# Minibinder swaps against a Pirellulaceae protein

The target was a signal peptide and transmembrane protein from Pirellulaceae, possibly a single domain of it.

Target sequence: MSVTISIAPTSEDTWIIRNAVYRWLVARVADLHADQPDVVEQLTISGYCGGISLDRHLQESPELARRIADALRATIDHIRTHAGPLTDDSDAPWPELQPQVCTALDDLQLLLDRFAVVADP

Starting binder: DELKPKIRWYARQISDYEFNKKLLDYFKENGINPFYIDDPDEEQIKVYKKLQKILKELLKEAAA

Modelled complex:
């Protein structure tokens, strides 16, 4: 099942990606945010559950929802601005360099920027 | 107590699976991003069933 990240239940507010790309992104979150195991755990299980609805999480656990969004934003920023040489730790060197993945990360960044405004206390 | 937060967490994951499955089916039926919308794979179904089993066990414990 493809994976969604949403800030509202509309197509404009929903980001959809192949599961493999989502898992790759979450592995990058885990690398950079090992000090937040609850964020990593939720993102990991959400991949098996078809995604994460940040608006629904904001209602139940606003602090965790903000930390998830912030961790994703920081991870995307790191990938896009601090990408050193792609290491051979991946059998597919293409995720962070492929145009489709780059476009998807930029789209997610914009969606998460919108979420940060709405979720700001 | 400690059981209520656990029950909520597992119920949340199950609810997310069911919600996202319906949402993706809706997008697929309406031609919204059809190239990215796949059916649940074996690992996703296995995790969903495991979550349902754990929730059932927690509800039994809470009722005891």
């Amino acid at each position: 099942m493809s994976v969604t990240i949403s800030i509202a239940p509309t197509s404009e507010d929903t980001w959809i990606i192949r599961n493999a790309v989502y898992r790759w992104l979450v592995a990058r979150v885990a690398d950079l945010h090992a000090d937040q195991p609850d964020v990593v755990e939720q993102l990991t299980i959400s991949g098996y559950c078809g995604g994460i609805s940040l608006d629904r999480h904001l209602q139940e656990s606003p602090e965790l929802a903000r930390r998830i969004a912030d961790a994703l934003r920081a991870t995307i920023d790191h990938i896009r601005t601090h990408a050193g040489p792609l290491t051979d730790d991946s059998d597919a060197p293409w995720p962070e360099l492929q145009p489709q993945v780059c476009t998807a990360l930029d789209d997610l960044q914009l969606l998460l920027d919108r979420f940060a405004v709405v979720a700001d206390p | 107590d400690e059981l209520k937060p656990k029950i909520r967490w597992y119920a949340r994951q199950i609810s997310d699976y069911e919600f996202n499955k319906k949402l993706l089916d809706y997008f697929k039926e309406n031609g919204i991003n059809p190239f990215y919308i796949d059916d649940p794979d074996e690992e996703q179904i296995k995790v969903y069933k495991k979550l349902q089993k754990i929730l059932k066990e927690l509800l039994k414990e809470a009722a005891a």

All structures and binding outcomes here were computed, and none was measured.

## Binder loop position 38

Judged against the starting binder, D38E conferred improved predicted binding. In the binder's loop, aspartate had only hydrogen bonded through its backbone to target S2. The longer glutamate kept that bond, added others to target S2 and the N19 backbone, and lay against target M1, S2 and R18. This design became the template, the best so far and the base for further swaps.

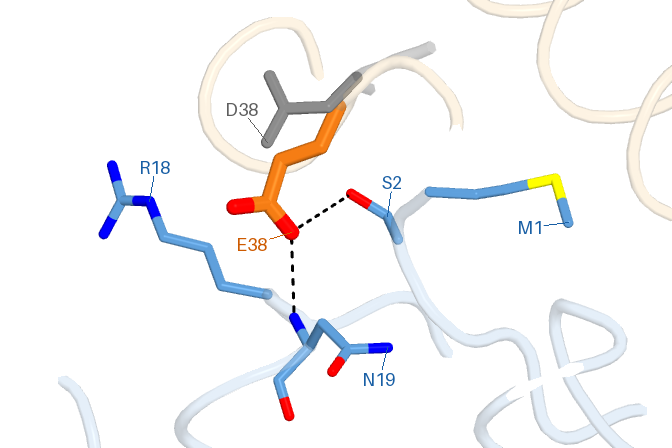
D38E beside target M1, S2, R18 and N19, with the old side chain gray, the new one orange and target residues blue. In every panel, a dashed line is a polar contact in that particular model; a bond that most other predictions lack is treated as absent in the text.

The next design carried E38Y, which neither helped nor hurt modelled binding. Tyrosine gave up glutamate's side-chain contacts but kept the backbone hydrogen bonds to target S2, suggesting that the main chain mattered most here. The template kept E38.

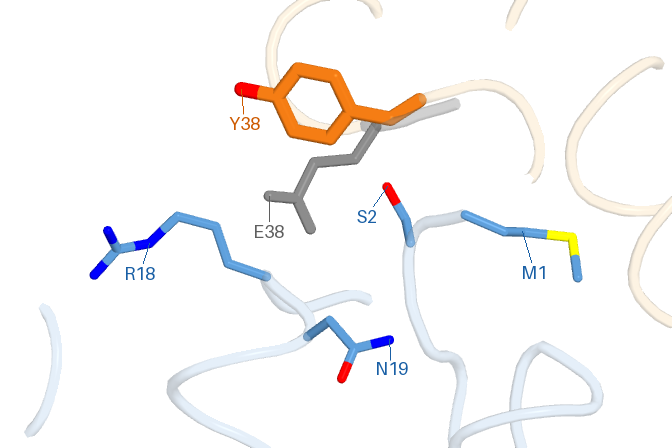
E38Y with target M1, S2, R18 and N19.

## The first helix and the loop

For Q13F, the prediction was strongly unfavorable. Glutamine, on the binder's first helix, had hydrogen bonded to target Q42 and rested on target I45. Phenylalanine is bulkier and cannot make that bond, though the variant gave no reliable pose in which to check the cause.

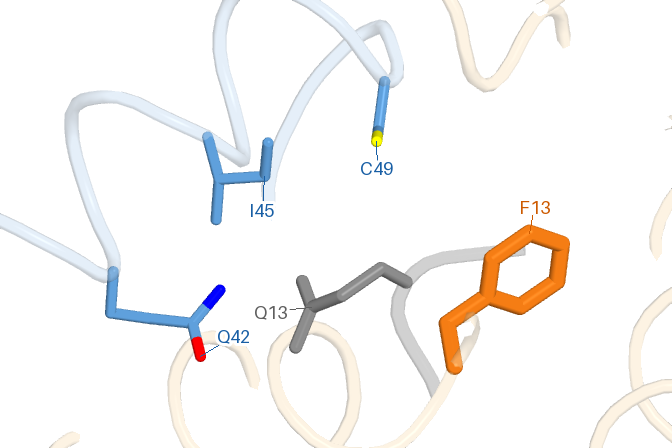
Q13F overlaid on the template pose, with target Q42, I45 and C49.

N20T/E38Q pushed predicted binding downward. N20, on the first helix, had hydrogen bonded to target T4 and the backbone of C49, G50 and G51. Threonine kept only the T4 and G50 bonds. In the loop, glutamine preserved much of glutamate's arrangement but lost a hydrogen bond to target S2. Neither swap could be blamed alone, and both were dropped.

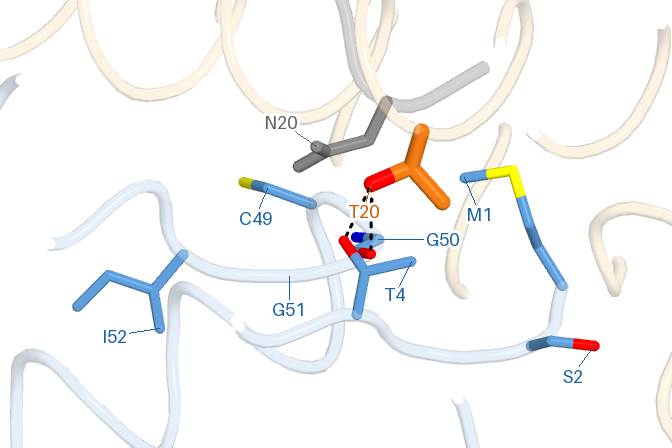
N20T with target T4, C49, G50 and G51.

Relative to the template, N20E greatly diminished predicted binding. Glutamate bonded to target T4 and S53 but lost all of asparagine's bonds to the target backbone. Asparagine's amide can donate hydrogen bonds to backbone carbonyls and a carboxylate cannot, which probably made the longer, charged residue a poor fit.

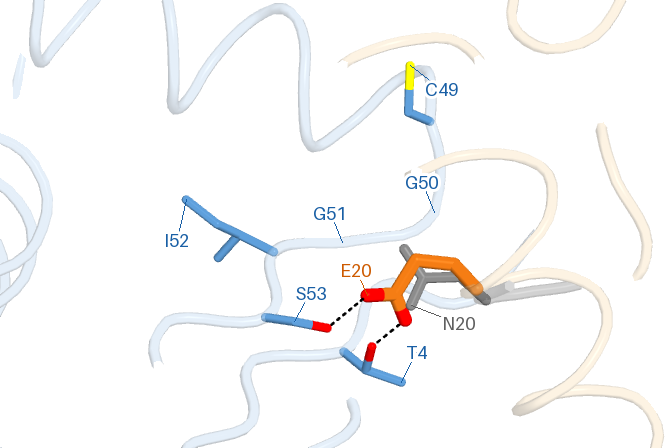
N20E with target T4, C49, G50, G51 and S53.

Binding was modelled for E38A, which made no real difference. Alanine retained the backbone bonds to target S2 and a contact with target M1. Since so small a residue sufficed, glutamate's side-chain contacts did not readily explain its earlier advantage over aspartate. E38 stayed.

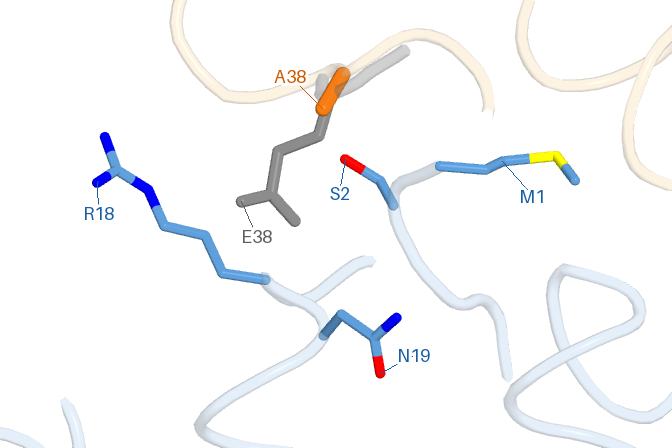
E38A with target M1, S2, R18 and N19.

F27I had no appreciable effect on predicted binding. The first-helix phenylalanine had covered target S11, T14 and I16, whereas isoleucine only grazed I16. Meanwhile, binder D41 gained a hydrogen bond to target N19 and a salt bridge to R23. The ring appeared dispensable, but the template was unchanged.

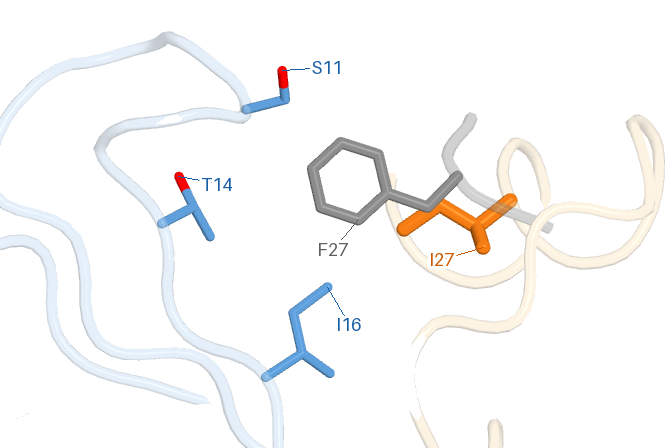
F27I with target S11, T14 and I16.

R12Y lowered expected binding. This first-helix arginine had formed a salt bridge with target E60, despite sitting near the similarly charged target R56. Tyrosine packed against target R56 and H57 and hydrogen bonded to H57. The lost charge pair may have outweighed those bonds, even though binder R8 picked up E60.

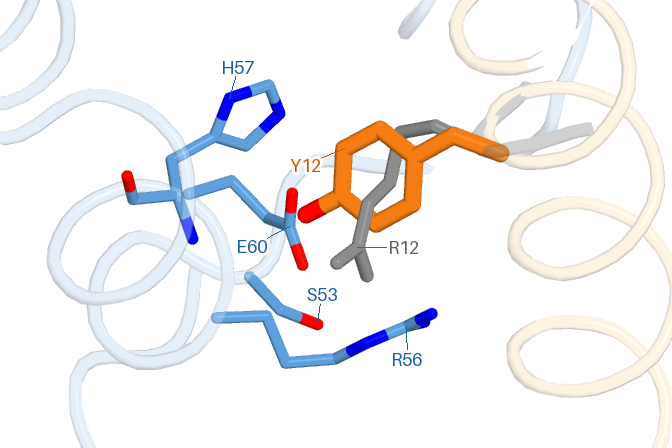
R12Y with target R56, H57 and E60.

Compared with the template, P40T conferred much weaker predicted binding. The loop proline had rested against target M1, and the threonine variant could not be placed with confidence. Proline restricts the backbone, so it may have held the loop in shape around the target's N-terminus.

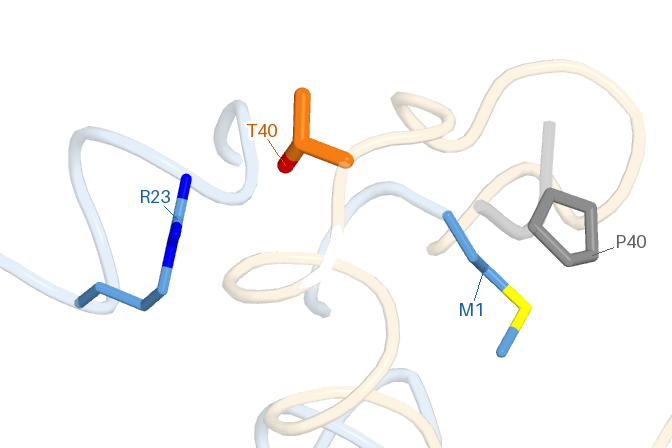
P40T overlaid on the template pose, with target M1 and R23.

Another design tested Q13G, which badly hurt modelled binding and left the pose uncertain. Glycine removed the side chain that met target Q42 and I45, and it also tends to destabilize helices. With phenylalanine faring poorly too, the site seemed to need glutamine's combination of reach and polarity.

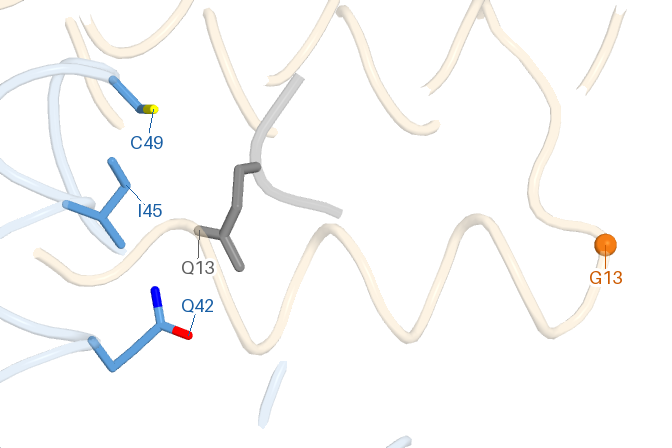
Q13G overlaid on the template pose, with target Q42, I45 and C49.

## Both helices

F19V/Q44E came out neutral for predicted binding. At first-helix position 19, either residue merely brushed target S53 and R56. On the second helix, glutamate kept glutamine's packing on target M1 and Y48 and its bond to the M1 backbone. It traded a bond to the target G47 backbone for one to N19, perhaps an even exchange. The pair was not carried forward.

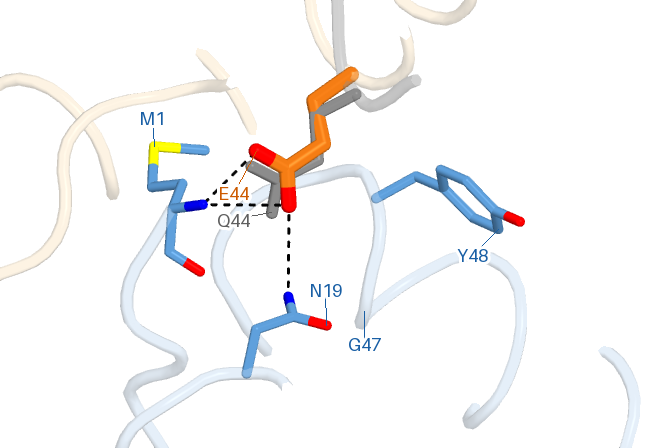
Q44E with target M1, N19, G47 and Y48.

S15A/F27L, both on the first helix, pushed predicted binding upward. Alanine lost serine's hydrogen bond to target R56, and leucine exchanged the ring's broad packing for a light touch on target I16. Elsewhere, binder W9 bonded to target Q42, and binder D41 engaged target N19 and R23. Those D41 contacts had also appeared with F27I, without benefit, so the contacts did not clearly explain the gain. Both residues favor helices, which may have helped, but neither swap was isolated. This design became the template.

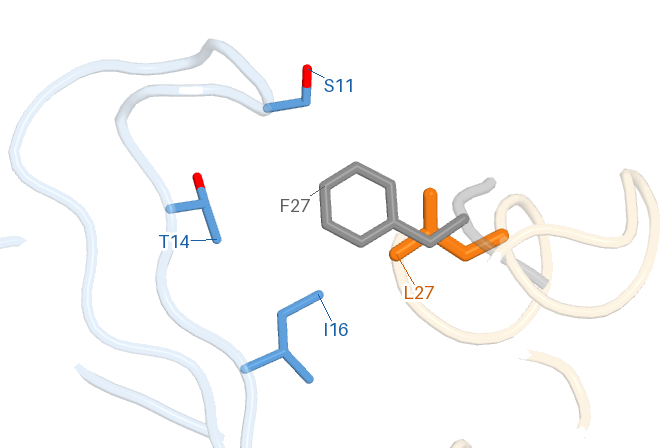
F27L with target S11, T14 and I16.

Judged against this template, L24W/Q44H sharply reduced predicted binding, and no trustworthy pose emerged. L24, on the first helix, had touched target M1 and S2. Q44 had bonded to the backbone of target M1 and G47 while packing against M1 and Y48. Both swaps put rings near the target's N-terminus, and this design could not separate their effects.

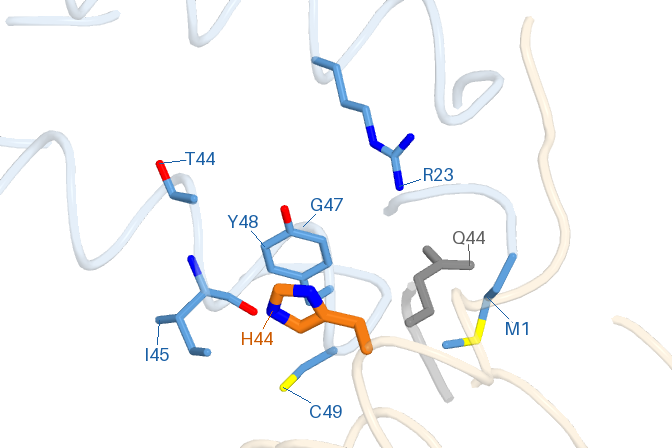
Q44H overlaid on the template pose, with target M1, G47 and Y48.

Binding was then computed for L24W alone, which helped. Tryptophan kept leucine's contacts, extended to target I16 and hydrogen bonded to the target S2 backbone. Its broad ring and NH donor plausibly suited this partly hydrophobic, partly polar patch. Binder Y36 also settled against target I16 and I17, while binder E38 lost its backbone bonds to S2. The result pointed to Q44H as the liability in the preceding pair, and this design became the template.

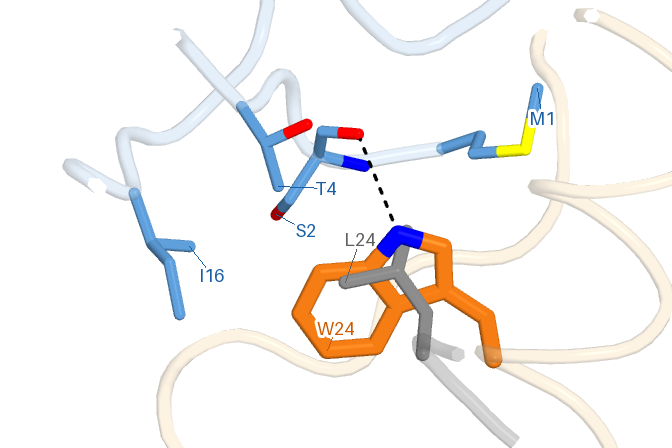
L24W with target M1, S2, T4 and I16.

## The loop and the I45–Y48 surface

E38K/V47S was predicted to be highly unfavorable. In this template, binder E38 formed a salt bridge with target R18 and hydrogen bonds to target S2 and the N19 backbone. Lysine kept only the contact with target M1, and binder W24 lost its hold on S2. On the second helix, serine still touched target Y48, as valine had. Placing a positive charge near R18 was a plausible cause, though the swaps were not separated.

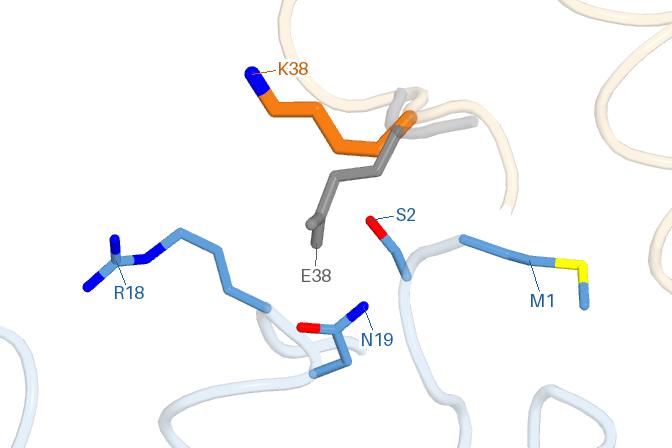
E38K with target M1, S2, R18 and N19.

Repeated on the current template, E38Y drove predicted binding steeply downward, with no dependable pose. Tyrosine had been tolerated when position 38 held target S2 through its backbone. With those bonds gone, the loop probably relied on glutamate's side chain, including its charge pairing with target R18.

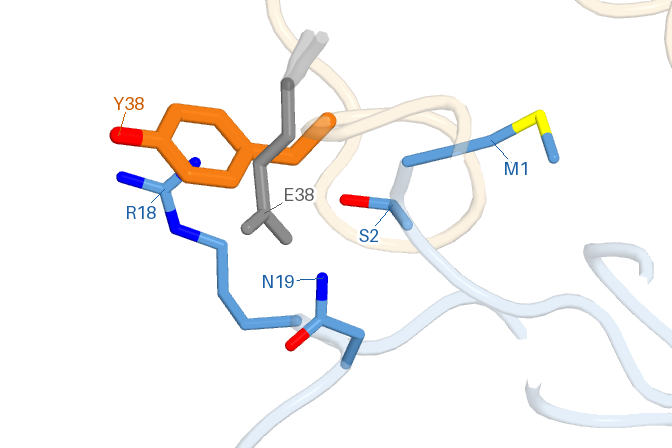
E38Y overlaid on the template pose, with target M1, S2, R18 and N19.

Against the template, W9L conferred diminished predicted binding. The first-helix tryptophan had packed on target I45 and hydrogen bonded to target Q42. Leucine made no lasting contact, and binder Q13 also lost its bond to Q42. The large ring may therefore have both covered I45 and steadied its neighbor.

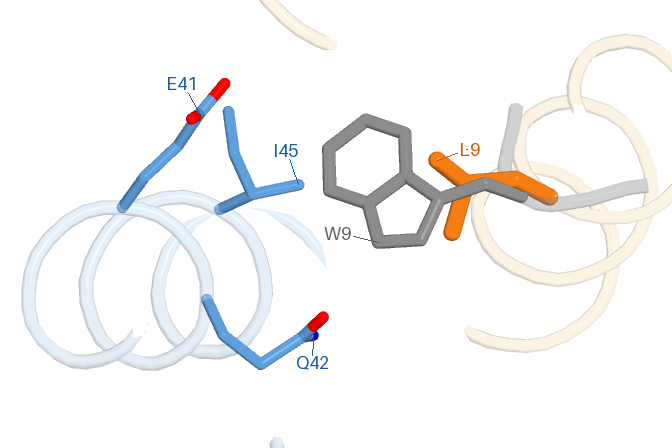
W9L with target E41, Q42 and I45.

Binding was modelled for F35N, which hurt it severely and left the binder's placement unresolved. This loop phenylalanine had only skimmed target R18, so interface contacts did not explain the loss. It may have supported the binder's own fold.

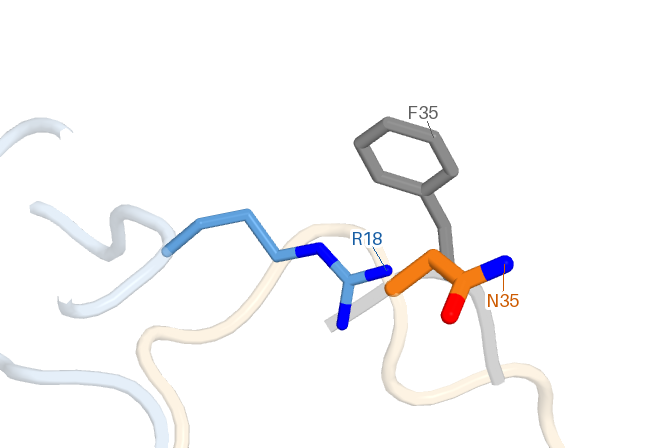
F35N overlaid on the template pose, with target R18.

E38A, retried on this template, was strongly unfavorable in the prediction and gave no credible pose. Alanine could replace neither the salt bridge to target R18 nor glutamate's side-chain hydrogen bonds. As with tyrosine, a swap tolerated earlier became costly once the surrounding contacts had shifted.

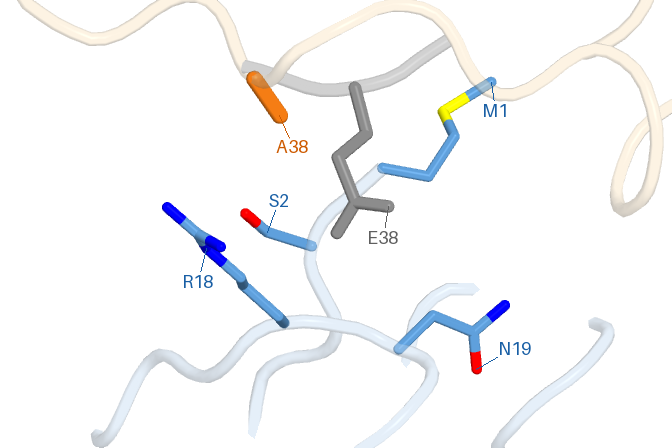
E38A with target M1, S2, R18 and N19.

## The final design

The best design carried S15A/L24W/F27L/D38E. Its predicted binding was far better than that of the starting binder, and its interface was modelled with confidence.

Final binder: DELKPKIRWYARQIADYEFNKKLWDYLKENGINPFYIEDPDEEQIKVYKKLQKILKELLKEAAA

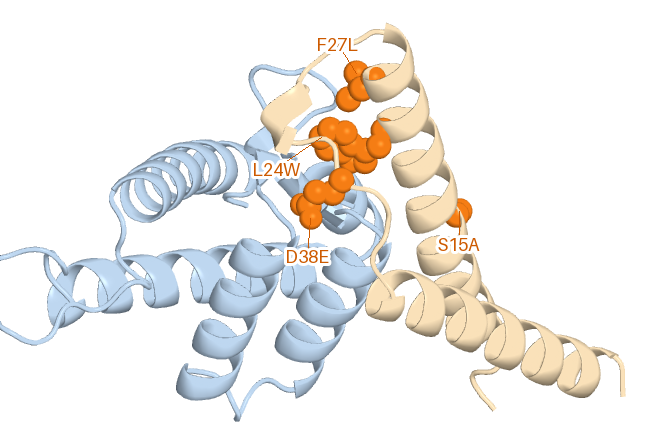
The final complex, with the target pale blue, the binder pale orange and side chains that differ from the start as orange spheres.

## What the target wanted

The predictions favored a binder that enclosed the target's N-terminal M1 and S2. That meant tryptophan at binder position 24 to reach target I16 and the S2 backbone, glutamate at 38 to pair with target R18, and proline at 40 against M1. Position 44 suited glutamine, and tolerated glutamate in one paired swap. Binder Y17, Y36, D39 and D41 also made contacts around this site but were never varied.

Along the first helix, the predictions favored a large aromatic at 9 and glutamine at 13 for target Q42 and I45, a positive charge at 12 for target E60, and asparagine at 20 for the target C49 backbone. Binder D16 paired with target R56, though its importance was untested. Position 27 needed no ring, and position 15 needed no hydrogen bond.

The predictions argued against phenylalanine or glycine at 13, glutamate at 20, histidine at 44 alongside W24, and a polar replacement for P40 or F35. On the final template, they also disfavored every tested replacement of E38, so tolerance seen in one design was worth rechecking after other swaps.